The nanobody studied here covers a largely helical surface of a DUF7716 domain-containing protein from Pseudomonas agarici, together with the adjoining loops. This surface mixes aromatic and aliphatic side chains with polar and acidic ones. All structures and binding effects described below are computed predictions, not laboratory measurements.

Target sequence: MKKYEKILDLIKENSKIQWDSAIFCNLKSWENEPENCEIIILEGDDELEDLGDIYNHIPKLALSLNVRQLLDIETLRSVIAAQNKVNPKSGVYDYVHAINHYREYDSFFELDPN

Starting nanobody: QVQLQESGGGLVQAGGSLRLSCAVSGITFSTAWMYWYRQAPGKQRELVAIIFASGGTNYADSAKGRFTISRDNTKNTVYLQMDNLKPEDTAVYYCNAYYRAREYWGQGTQVTVSS

Co-folded model of the target and the binder:
């Protein structure tokens, strides 16, 4: 398990995160103040498949910390790459909006879909 | 309550210029993505330009080199400077904000370019 104080700290170090990791946070905190929301990384099957809620597929660590999955690390990397393509000078709120767009539409923001 | 109010539309001759404004209230404007869209009669609404929270910009191909989007976070206002206008730029222009996973729309301002 890894912790980051802010989403931007994770974005800067995303290449160091294990490929089979997922990103968790308090989703209410993410909605209200995403730039300062604490980020929890659960790493591999030992953490992600140690379930506290088998029916909803929620890890014990996530339940104990009151966090839910935001997205997986490979998805985050794809979101970052797509956002950098449309705006190479993206800041924290641009990445927050790109993450939220993906979570709502299961797609990346594009000016021209082709 | 979120409000977007466009202004600066009107009638202009081809080759002329207009500056559109959109005043925004009810959000933390500096953190929003701001867009300009347009819709000509009988056509689908199309994206013209975006300005990101960081101030970066991107344009549809039809707007590149002629239109400039900008923002003033002290006035909570986004602008579209439109130069070298053509009759095909005739449309209702809409301001749009993407903020906290929601879209907000203005009522639009008419731009008419005469030949």

Residues are numbered sequentially along each chain, without an antibody numbering scheme. At the outset, binder Trp33 in CDR1 lies against target Gln83, Asp94, His97, Ala98 and Phe109. CDR2 spans the target from Val86 to Leu111, while CDR3 reaches Asn32, His97 and Asn100. Each variant changes the working design, the best nanobody so far, and is compared with it.

## Variant 1: positions 99 and 103

With p.Tyr99Asn/p.Glu103His in CDR3, the modelled interface improves. Binder Asn99 rests against target His97, which the tyrosine only grazed, while position 103 stays marginal to target Tyr105. Binder Asp61 no longer lies near the like-charged target Asp112, although binder Arg100 loses its hydrogen bond to the target Asn32 backbone. Closer packing or reduced repulsion may explain the gain. Both changes are carried forward.

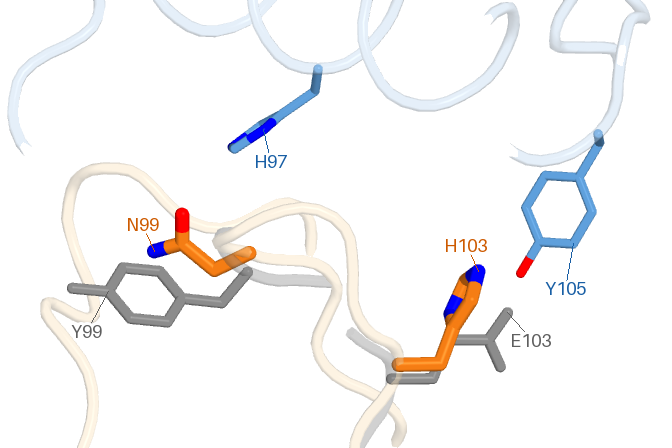
The changes p.Tyr99Asn/p.Glu103His are shown near target His97 and Tyr105, with old side chains gray, new ones orange and target residues blue. Throughout, dashed lines are the polar contacts of just the one model drawn; some don't hold up in repeat predictions, and the text doesn't count them.

## Variant 2: positions 54 and 57

The CDR2 pair p.Ser54Ala/p.Thr57Ala comes out ahead in the prediction. Binder Ser54 hydrogen-bonded to target Asn87, Asp94 and the Lys89 backbone. Alanine keeps only the backbone bond to Asp94 and settles against target Ser90. Position 57 has no persistent contact in either form. The serine's bonds may not have repaid the cost of removing water from its hydroxyl, though neither change is tested alone. Both join the working design.

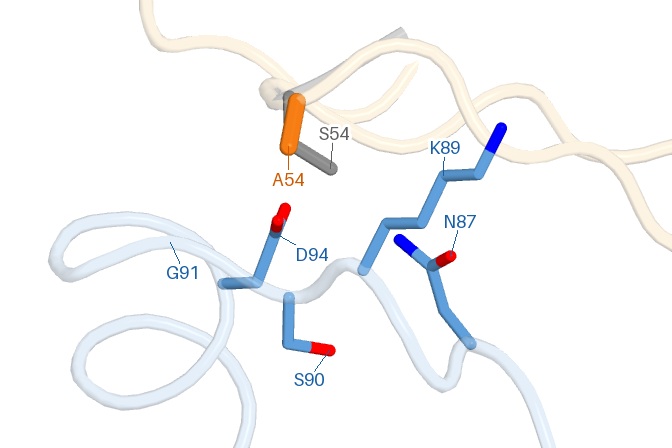
Here p.Ser54Ala is drawn with target Asn87, Lys89, Ser90, Gly91 and Asp94.

## Variant 3: positions 33 and 102

Predicted binding is weaker with p.Trp33Thr/p.Arg102His. Binder Trp33 covered target Gln83, Asp94, His97 and Ala98 and hydrogen-bonded to Asp94, whereas threonine reaches only His97. In CDR3, His102 merely brushes target Glu31. Neighbouring binder residues gain some contacts and lose others, but the missing indole ring is the likeliest cost. The working design stands.

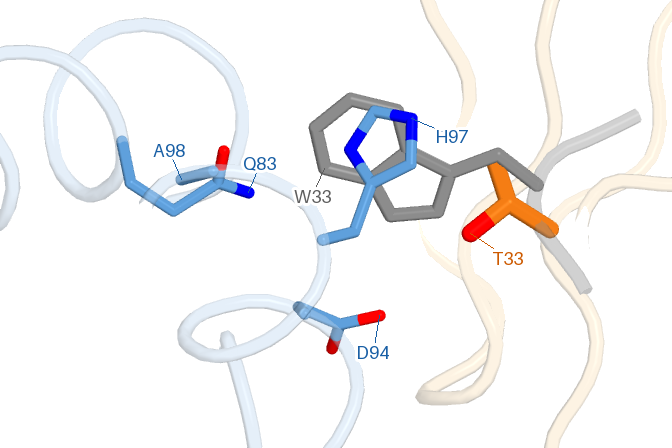
Target Gln83, Asp94, His97 and Ala98 surround p.Trp33Thr.

## Variant 4: position 56

The single CDR2 change p.Gly56Pro falls far behind in the prediction and is dropped. The glycine had only slight contact with target Asn87, yet with proline the nanobody cannot be placed reliably. Proline restricts the backbone and lacks an amide hydrogen, so it may distort the loop.

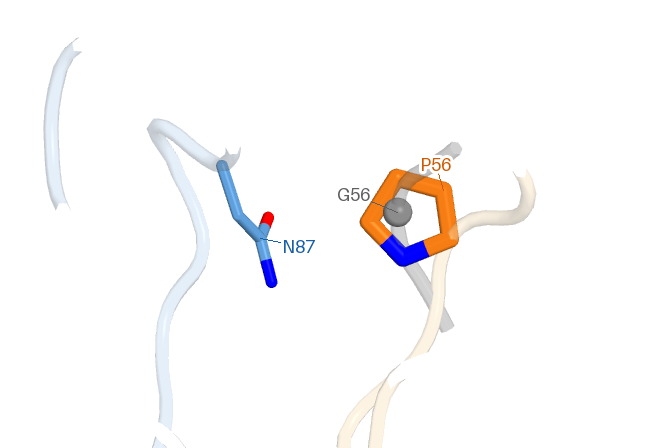
The change p.Gly56Pro appears beside target Asn87.

## Variant 5: position 35

With p.Tyr35Leu in CDR1, predicted binding is much stronger. Binder Tyr35 began against target Phe109 but has no steady contact in the working design; leucine engages that ring again. Binder Phe52 also reaches target Asp94, the binder Asp61 backbone hydrogen-bonds to target Asp112, and binder Arg100 bonds to target Asn32. A compact, nonpolar side chain probably fits beside Phe109 better than a rigid phenol does. Leu35 is carried forward.

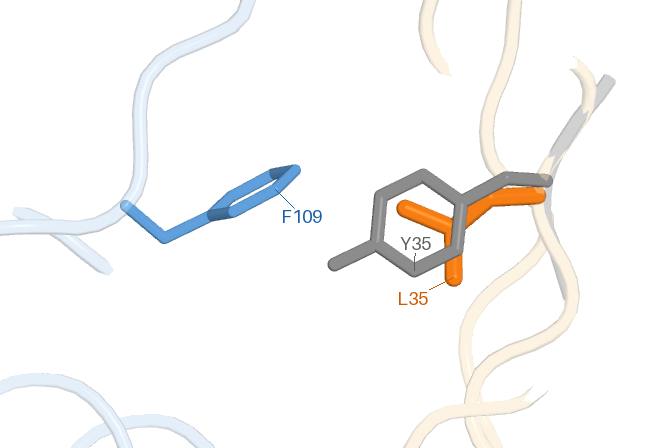
This view shows p.Tyr35Leu and target Phe109.

## Variant 6: positions 52 and 54

The modelled interface deteriorates sharply with p.Phe52Arg/p.Ala54Val in CDR2. Binder Phe52 lay across target Val86, Asn87, Asp94 and Phe109, with binder Ala54 against target Ser90. The nanobody now adopts a different pose, in which the arginine meets target Tyr55 and the valine meets target Ile54 and Tyr55. A charge replacing the ring, or extra bulk at 54, may be incompatible with the original site. Neither is kept.

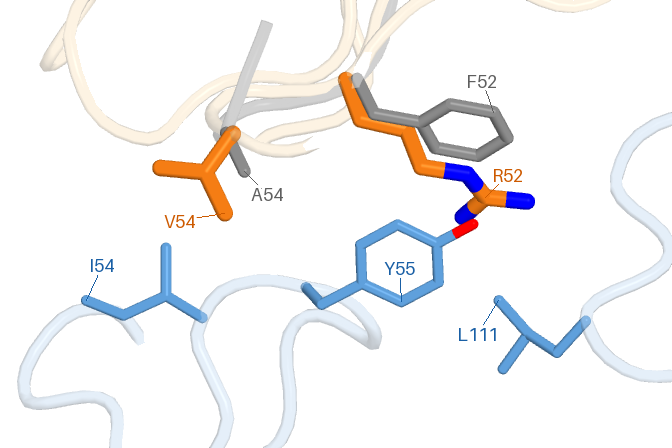
The old binder is laid onto the new pose to show p.Phe52Arg/p.Ala54Val with target Ile54, Tyr55 and Leu111.

## Variant 7: positions 59 and 98

Combining p.Tyr59Lys/p.Tyr98Ser makes predicted binding much weaker. In CDR3, binder Tyr98 leaned on target His97 and hydrogen-bonded to the target His101 backbone; serine contacts and bonds to His97 alone. Position 59 in CDR2 remains peripheral, near target Leu111. Binder Thr31 loses its backbone bond to His97, and binder Trp33 leaves target Ala98. The new bonds seem not to offset these losses, and the pair is discarded.

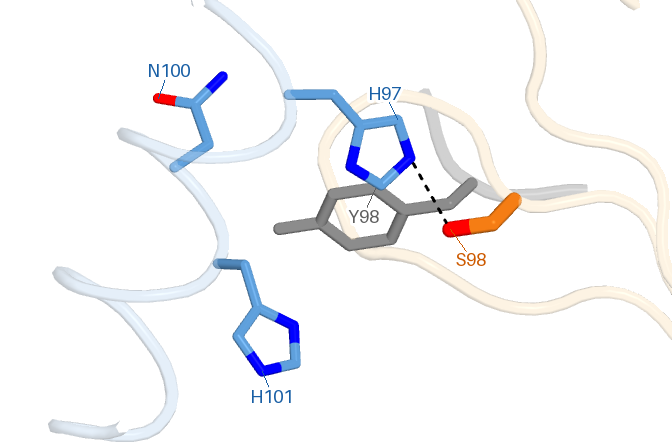
Target His97, Asn100 and His101 are drawn around p.Tyr98Ser.

## Variant 8: positions 50 and 100

The pair p.Ile50Gly/p.Arg100Gln comes out behind in the prediction and is not retained. Glycine gives up the contacts of binder Ile50, in CDR2, with target Phe109 and Leu111. In CDR3, glutamine trades the arginine's bond to target Asn32 for one to the target Glu31 backbone. Binder Leu47 and Phe52 also leave Phe109, although binder Tyr98 reaches it, which suggests a loosened hydrophobic cluster.

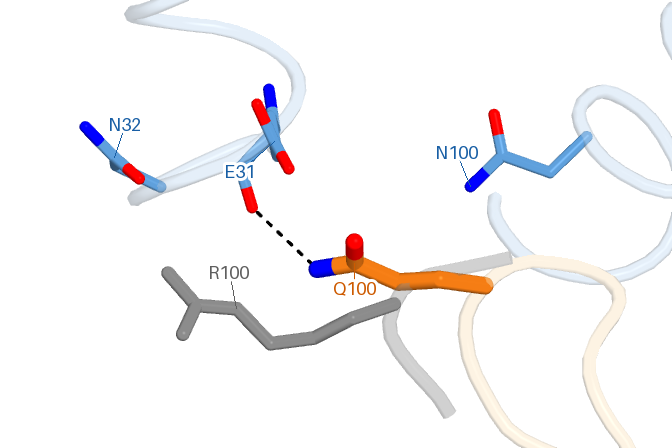
The change p.Arg100Gln is seen with target Glu31, Asn32 and Asn100.

## Variant 9: positions 58 and 98

With p.Asn58His/p.Tyr98Ser, the modelled interface deteriorates severely, and no dependable pose emerges. Binder Asn58, in CDR2, had hydrogen-bonded to the target Val86 backbone and touched target Leu111, while binder Tyr98 held target His97 and His101. Serine at 98 again accompanies a large loss, but its share is unknown. The working design is unchanged.

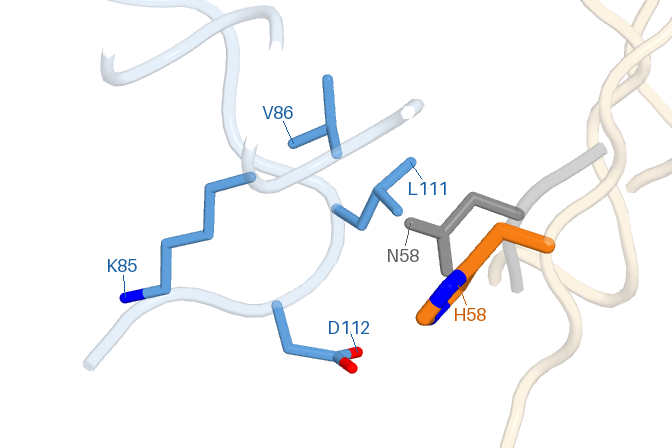
Target Lys85, Val86, Leu111 and Asp112 frame p.Asn58His.

## Variant 10: positions 52 and 58

Predicted binding weakens with the CDR2 changes p.Phe52Trp/p.Asn58Thr. Tryptophan keeps the phenylalanine's contacts with target Val86, Asn87 and Phe109 but loses Asp94. Threonine preserves the bond to the target Val86 backbone but misses Leu111, and the binder Asp61 bond to target Asp112 disappears. Even related side chains appear to fit less closely, so both are set aside.

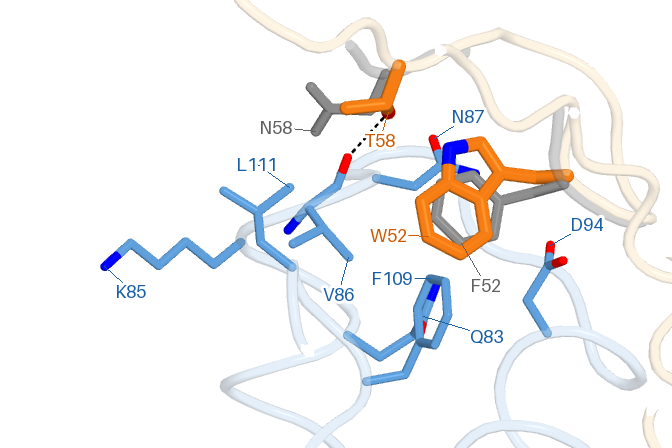
The pair p.Phe52Trp/p.Asn58Thr is shown with target residues including Val86, Asn87, Asp94, Phe109 and Leu111.

## Variant 11: positions 31 and 50

The variant p.Thr31Met/p.Ile50Met finishes far behind in the prediction and is dropped. Both methionines keep their predecessors' partners: target Tyr93 and His97 for position 31 in CDR1, and target Phe109 and Leu111 for position 50. These contacts do not explain the loss. Nearby, binder Leu47 and Phe52 leave Phe109 and binder Trp33 leaves target Ala98, hinting at displaced packing.

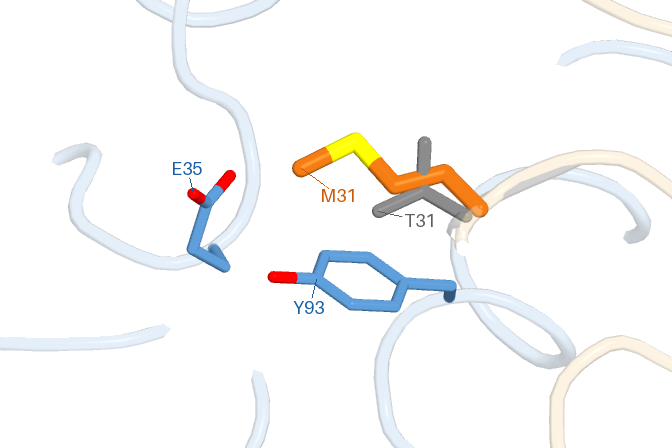
Here p.Thr31Met appears with target Glu35 and Tyr93.

## Variant 12: positions 35 and 53

Introducing p.Leu35Phe/p.Ala53Lys leaves predicted binding much weaker. Binder Leu35 sat against target Phe109, and the backbone of binder Ala53, in CDR2, bonded to target Asp94. The variant has no trustworthy pose, so its contacts cannot be read, but either larger side chain could crowd the interface. Leucine and alanine stay.

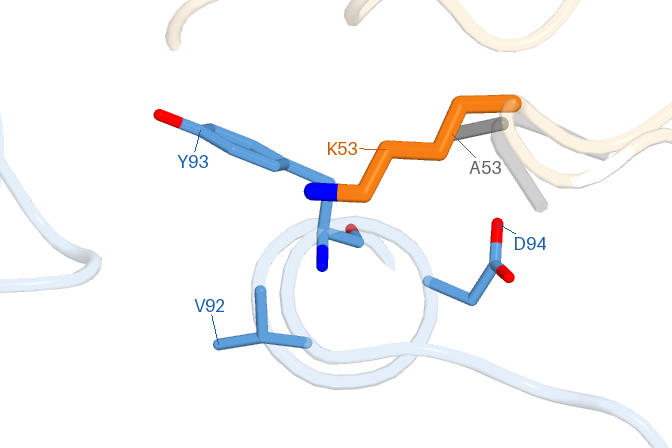
The variant is laid onto the earlier pose to show p.Ala53Lys with target Val92, Tyr93 and Asp94.

## Variant 13: positions 56 and 98

The modelled interface deteriorates with p.Gly56Tyr/p.Tyr98Leu. The new tyrosine at 56 spreads over target Asn87, Pro88 and Lys89, well beyond the reach of glycine. Leucine at 98, however, only skims target His97 and cannot make the side-chain bond to the target His101 backbone. The added loop contact may be worth less than what position 98 surrenders. Neither change is adopted.

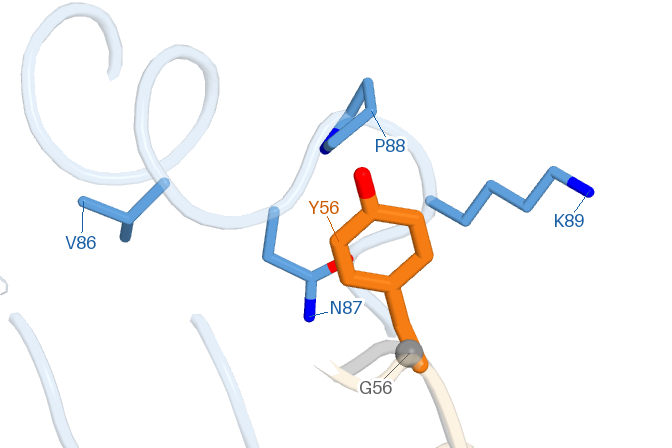
Target Val86, Asn87, Pro88 and Lys89 accompany p.Gly56Tyr.

## Variant 14: positions 35 and 52

With p.Leu35Ser/p.Phe52Ile, the design comes out far behind in the prediction. Serine at 35 makes no lasting target contact, and isoleucine at 52 retains target Asn87 and Asp94 but loses Val86. Both positions let go of target Phe109, probably leaving its ring poorly covered. A new bond from binder Asn58 to target Asn87 does not compensate, and the working design stands.

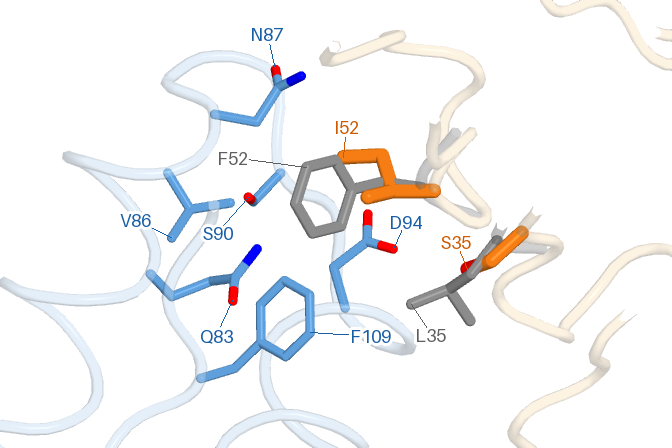
The changes p.Leu35Ser/p.Phe52Ile are drawn with target residues including Val86, Asn87, Asp94 and Phe109.

## Variant 15: position 35

Predicted binding is essentially unchanged by p.Leu35Met. Methionine meets target Phe109 just as leucine does, suggesting that this position needs a medium-sized, nonaromatic hydrophobic side chain rather than one exact shape. Leucine remains in the working design.

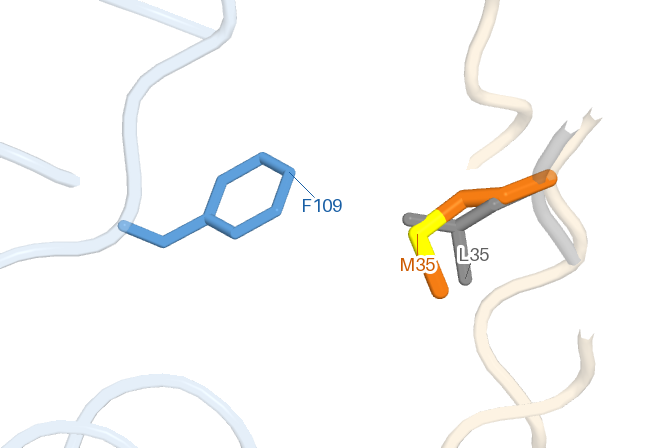
This close-up shows p.Leu35Met with target Phe109.

## Variant 16: positions 33 and 100

The modelled interface deteriorates greatly with p.Trp33His/p.Arg100Ser, and the pose becomes uncertain. Binder Trp33 had bonded to target Asp94 while covering His97, Ala98 and Phe109, and binder Arg100 had bonded to target Asn32. Histidine can donate a hydrogen bond but offers much less nonpolar surface, and serine lacks the arginine's reach. Either could contribute, and both are discarded.

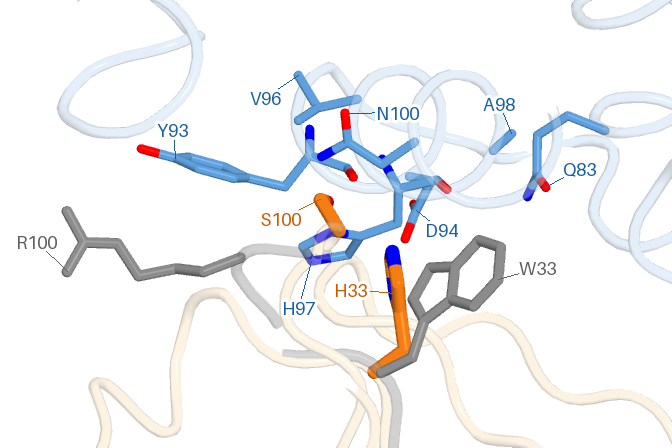
Laid onto the earlier pose, p.Trp33His/p.Arg100Ser is shown with target residues including Gln83, Asp94, His97, Ala98 and Asn100.

## Variant 17: position 56

The change p.Gly56Asn comes out level in the prediction. Asparagine brushes target Asn87 and Lys89, adding little to the glycine's faint contact, and binder His103 settles against target Tyr105. Asparagine tolerates many of the backbone shapes open to glycine, which may explain why it is accepted where proline is not. Glycine is retained.

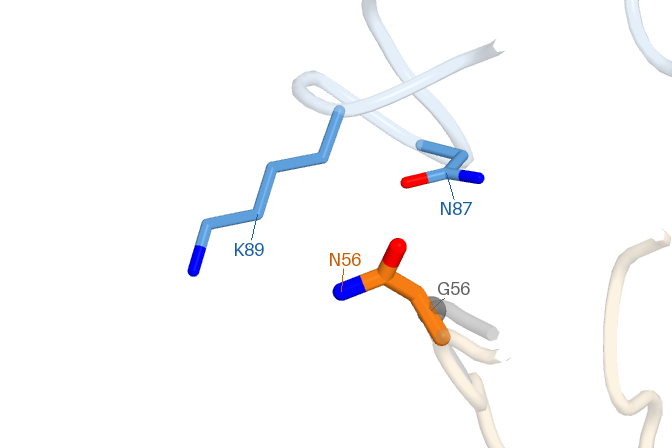
Target Asn87 and Lys89 are drawn beside p.Gly56Asn.

## Variant 18: positions 50 and 101

Predicted binding is far weaker with p.Ile50Phe/p.Ala101Ser. Phenylalanine at 50 still touches target Phe109 and Leu111, and serine in CDR3 turns a packing contact with target Asn100 into a hydrogen bond. However, binder Phe52 leaves Phe109, and binder Asn58 and Asp61 lose their bonds to target Val86 and Asp112. The bulkier ring may push its neighbours away. The pair is not kept.

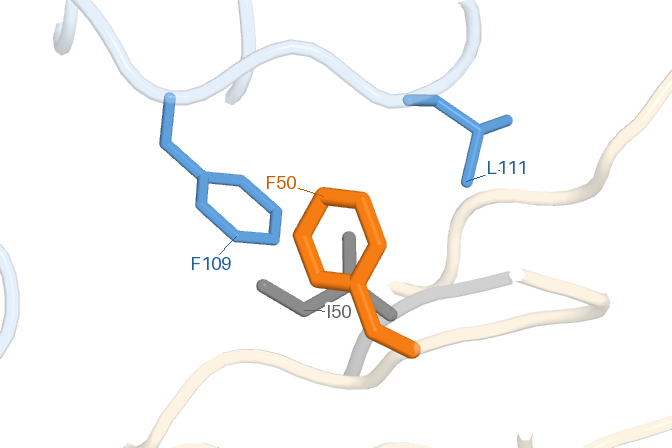
The change p.Ile50Phe is seen with target Phe109 and Leu111.

## Variant 19: positions 54 and 99

The pair p.Ala54Glu/p.Asn99Gly falls behind in the prediction and is dropped. Glutamate at 54 touches target Gly91 instead of Ser90 and loses the backbone bond to target Asp94, whose negative charge may repel it. Glycine at 99 scarcely reaches target His97, where asparagine rested. The binder Asp61 bond to target Asp112 is also lost.

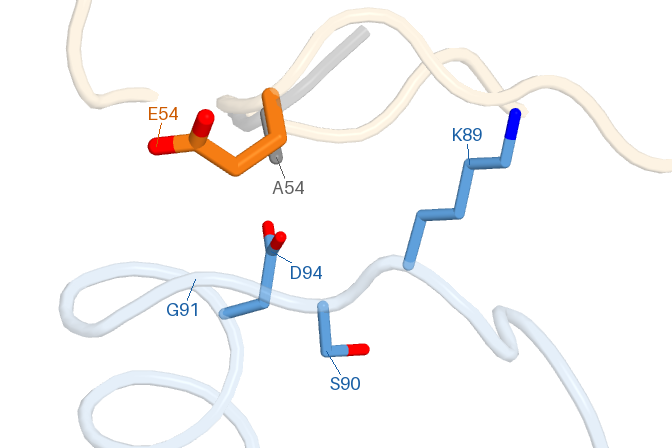
Target Lys89, Ser90, Gly91 and Asp94 surround p.Ala54Glu.

## The final design and the needs of the target

The best design overall is variant 5, carrying p.Tyr35Leu/p.Ser54Ala/p.Thr57Ala/p.Tyr99Asn/p.Glu103His. Its interface is modelled with confidence, and its predicted binding is much stronger than that of the starting nanobody.

Final nanobody: QVQLQESGGGLVQAGGSLRLSCAVSGITFSTAWMLWYRQAPGKQRELVAIIFAAGGANYADSAKGRFTISRDNTKNTVYLQMDNLKPEDTAVYYCNAYNRARHYWGQGTQVTVSS

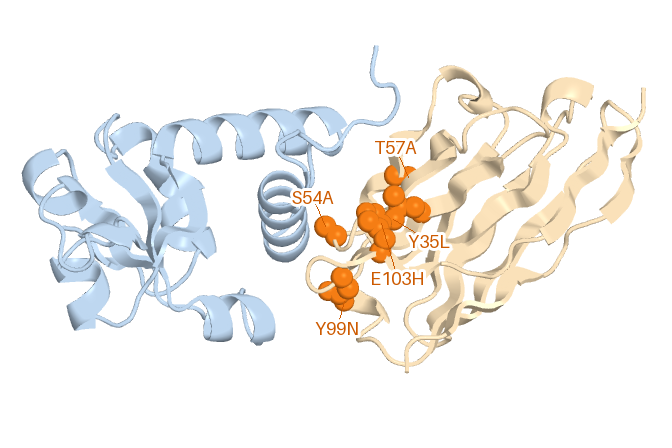
The final complex shows the target in pale blue and the binder in pale orange, with side chains that differ from the start as orange spheres.

The predictions favor a closely fitted hydrophobic cluster over target Phe109 and Leu111, built from binder Leu35, framework Leu47, Ile50 and Phe52. Position 35 has the clearest evidence, with leucine or methionine preferred to tyrosine. Evidence elsewhere comes mostly from paired changes, but variants that shrink or enlarge positions 50 and 52 all fall behind.

Around target Asp94 and His97, the predictions favor binder Trp33, which supplies both a broad ring and a hydrogen bond, and small residues at 53 and 54, whose backbones bond to Asp94. Binder Thr31, Tyr98 and Asn99 complete the cover of His97, with the tyrosine also bonding to the target His101 backbone. At the edges, binder Asn58 bonds to target Val86 and binder Arg100 to target Asn32.

The predictions argue against proline at binder position 56, bulky or charged side chains at 52 to 54 in place of the phenylalanine and alanines, and removal of the large rings at 33 and 98. They favor preserving the fit around target Phe109, Asp94 and His97 over adding contacts at the rim.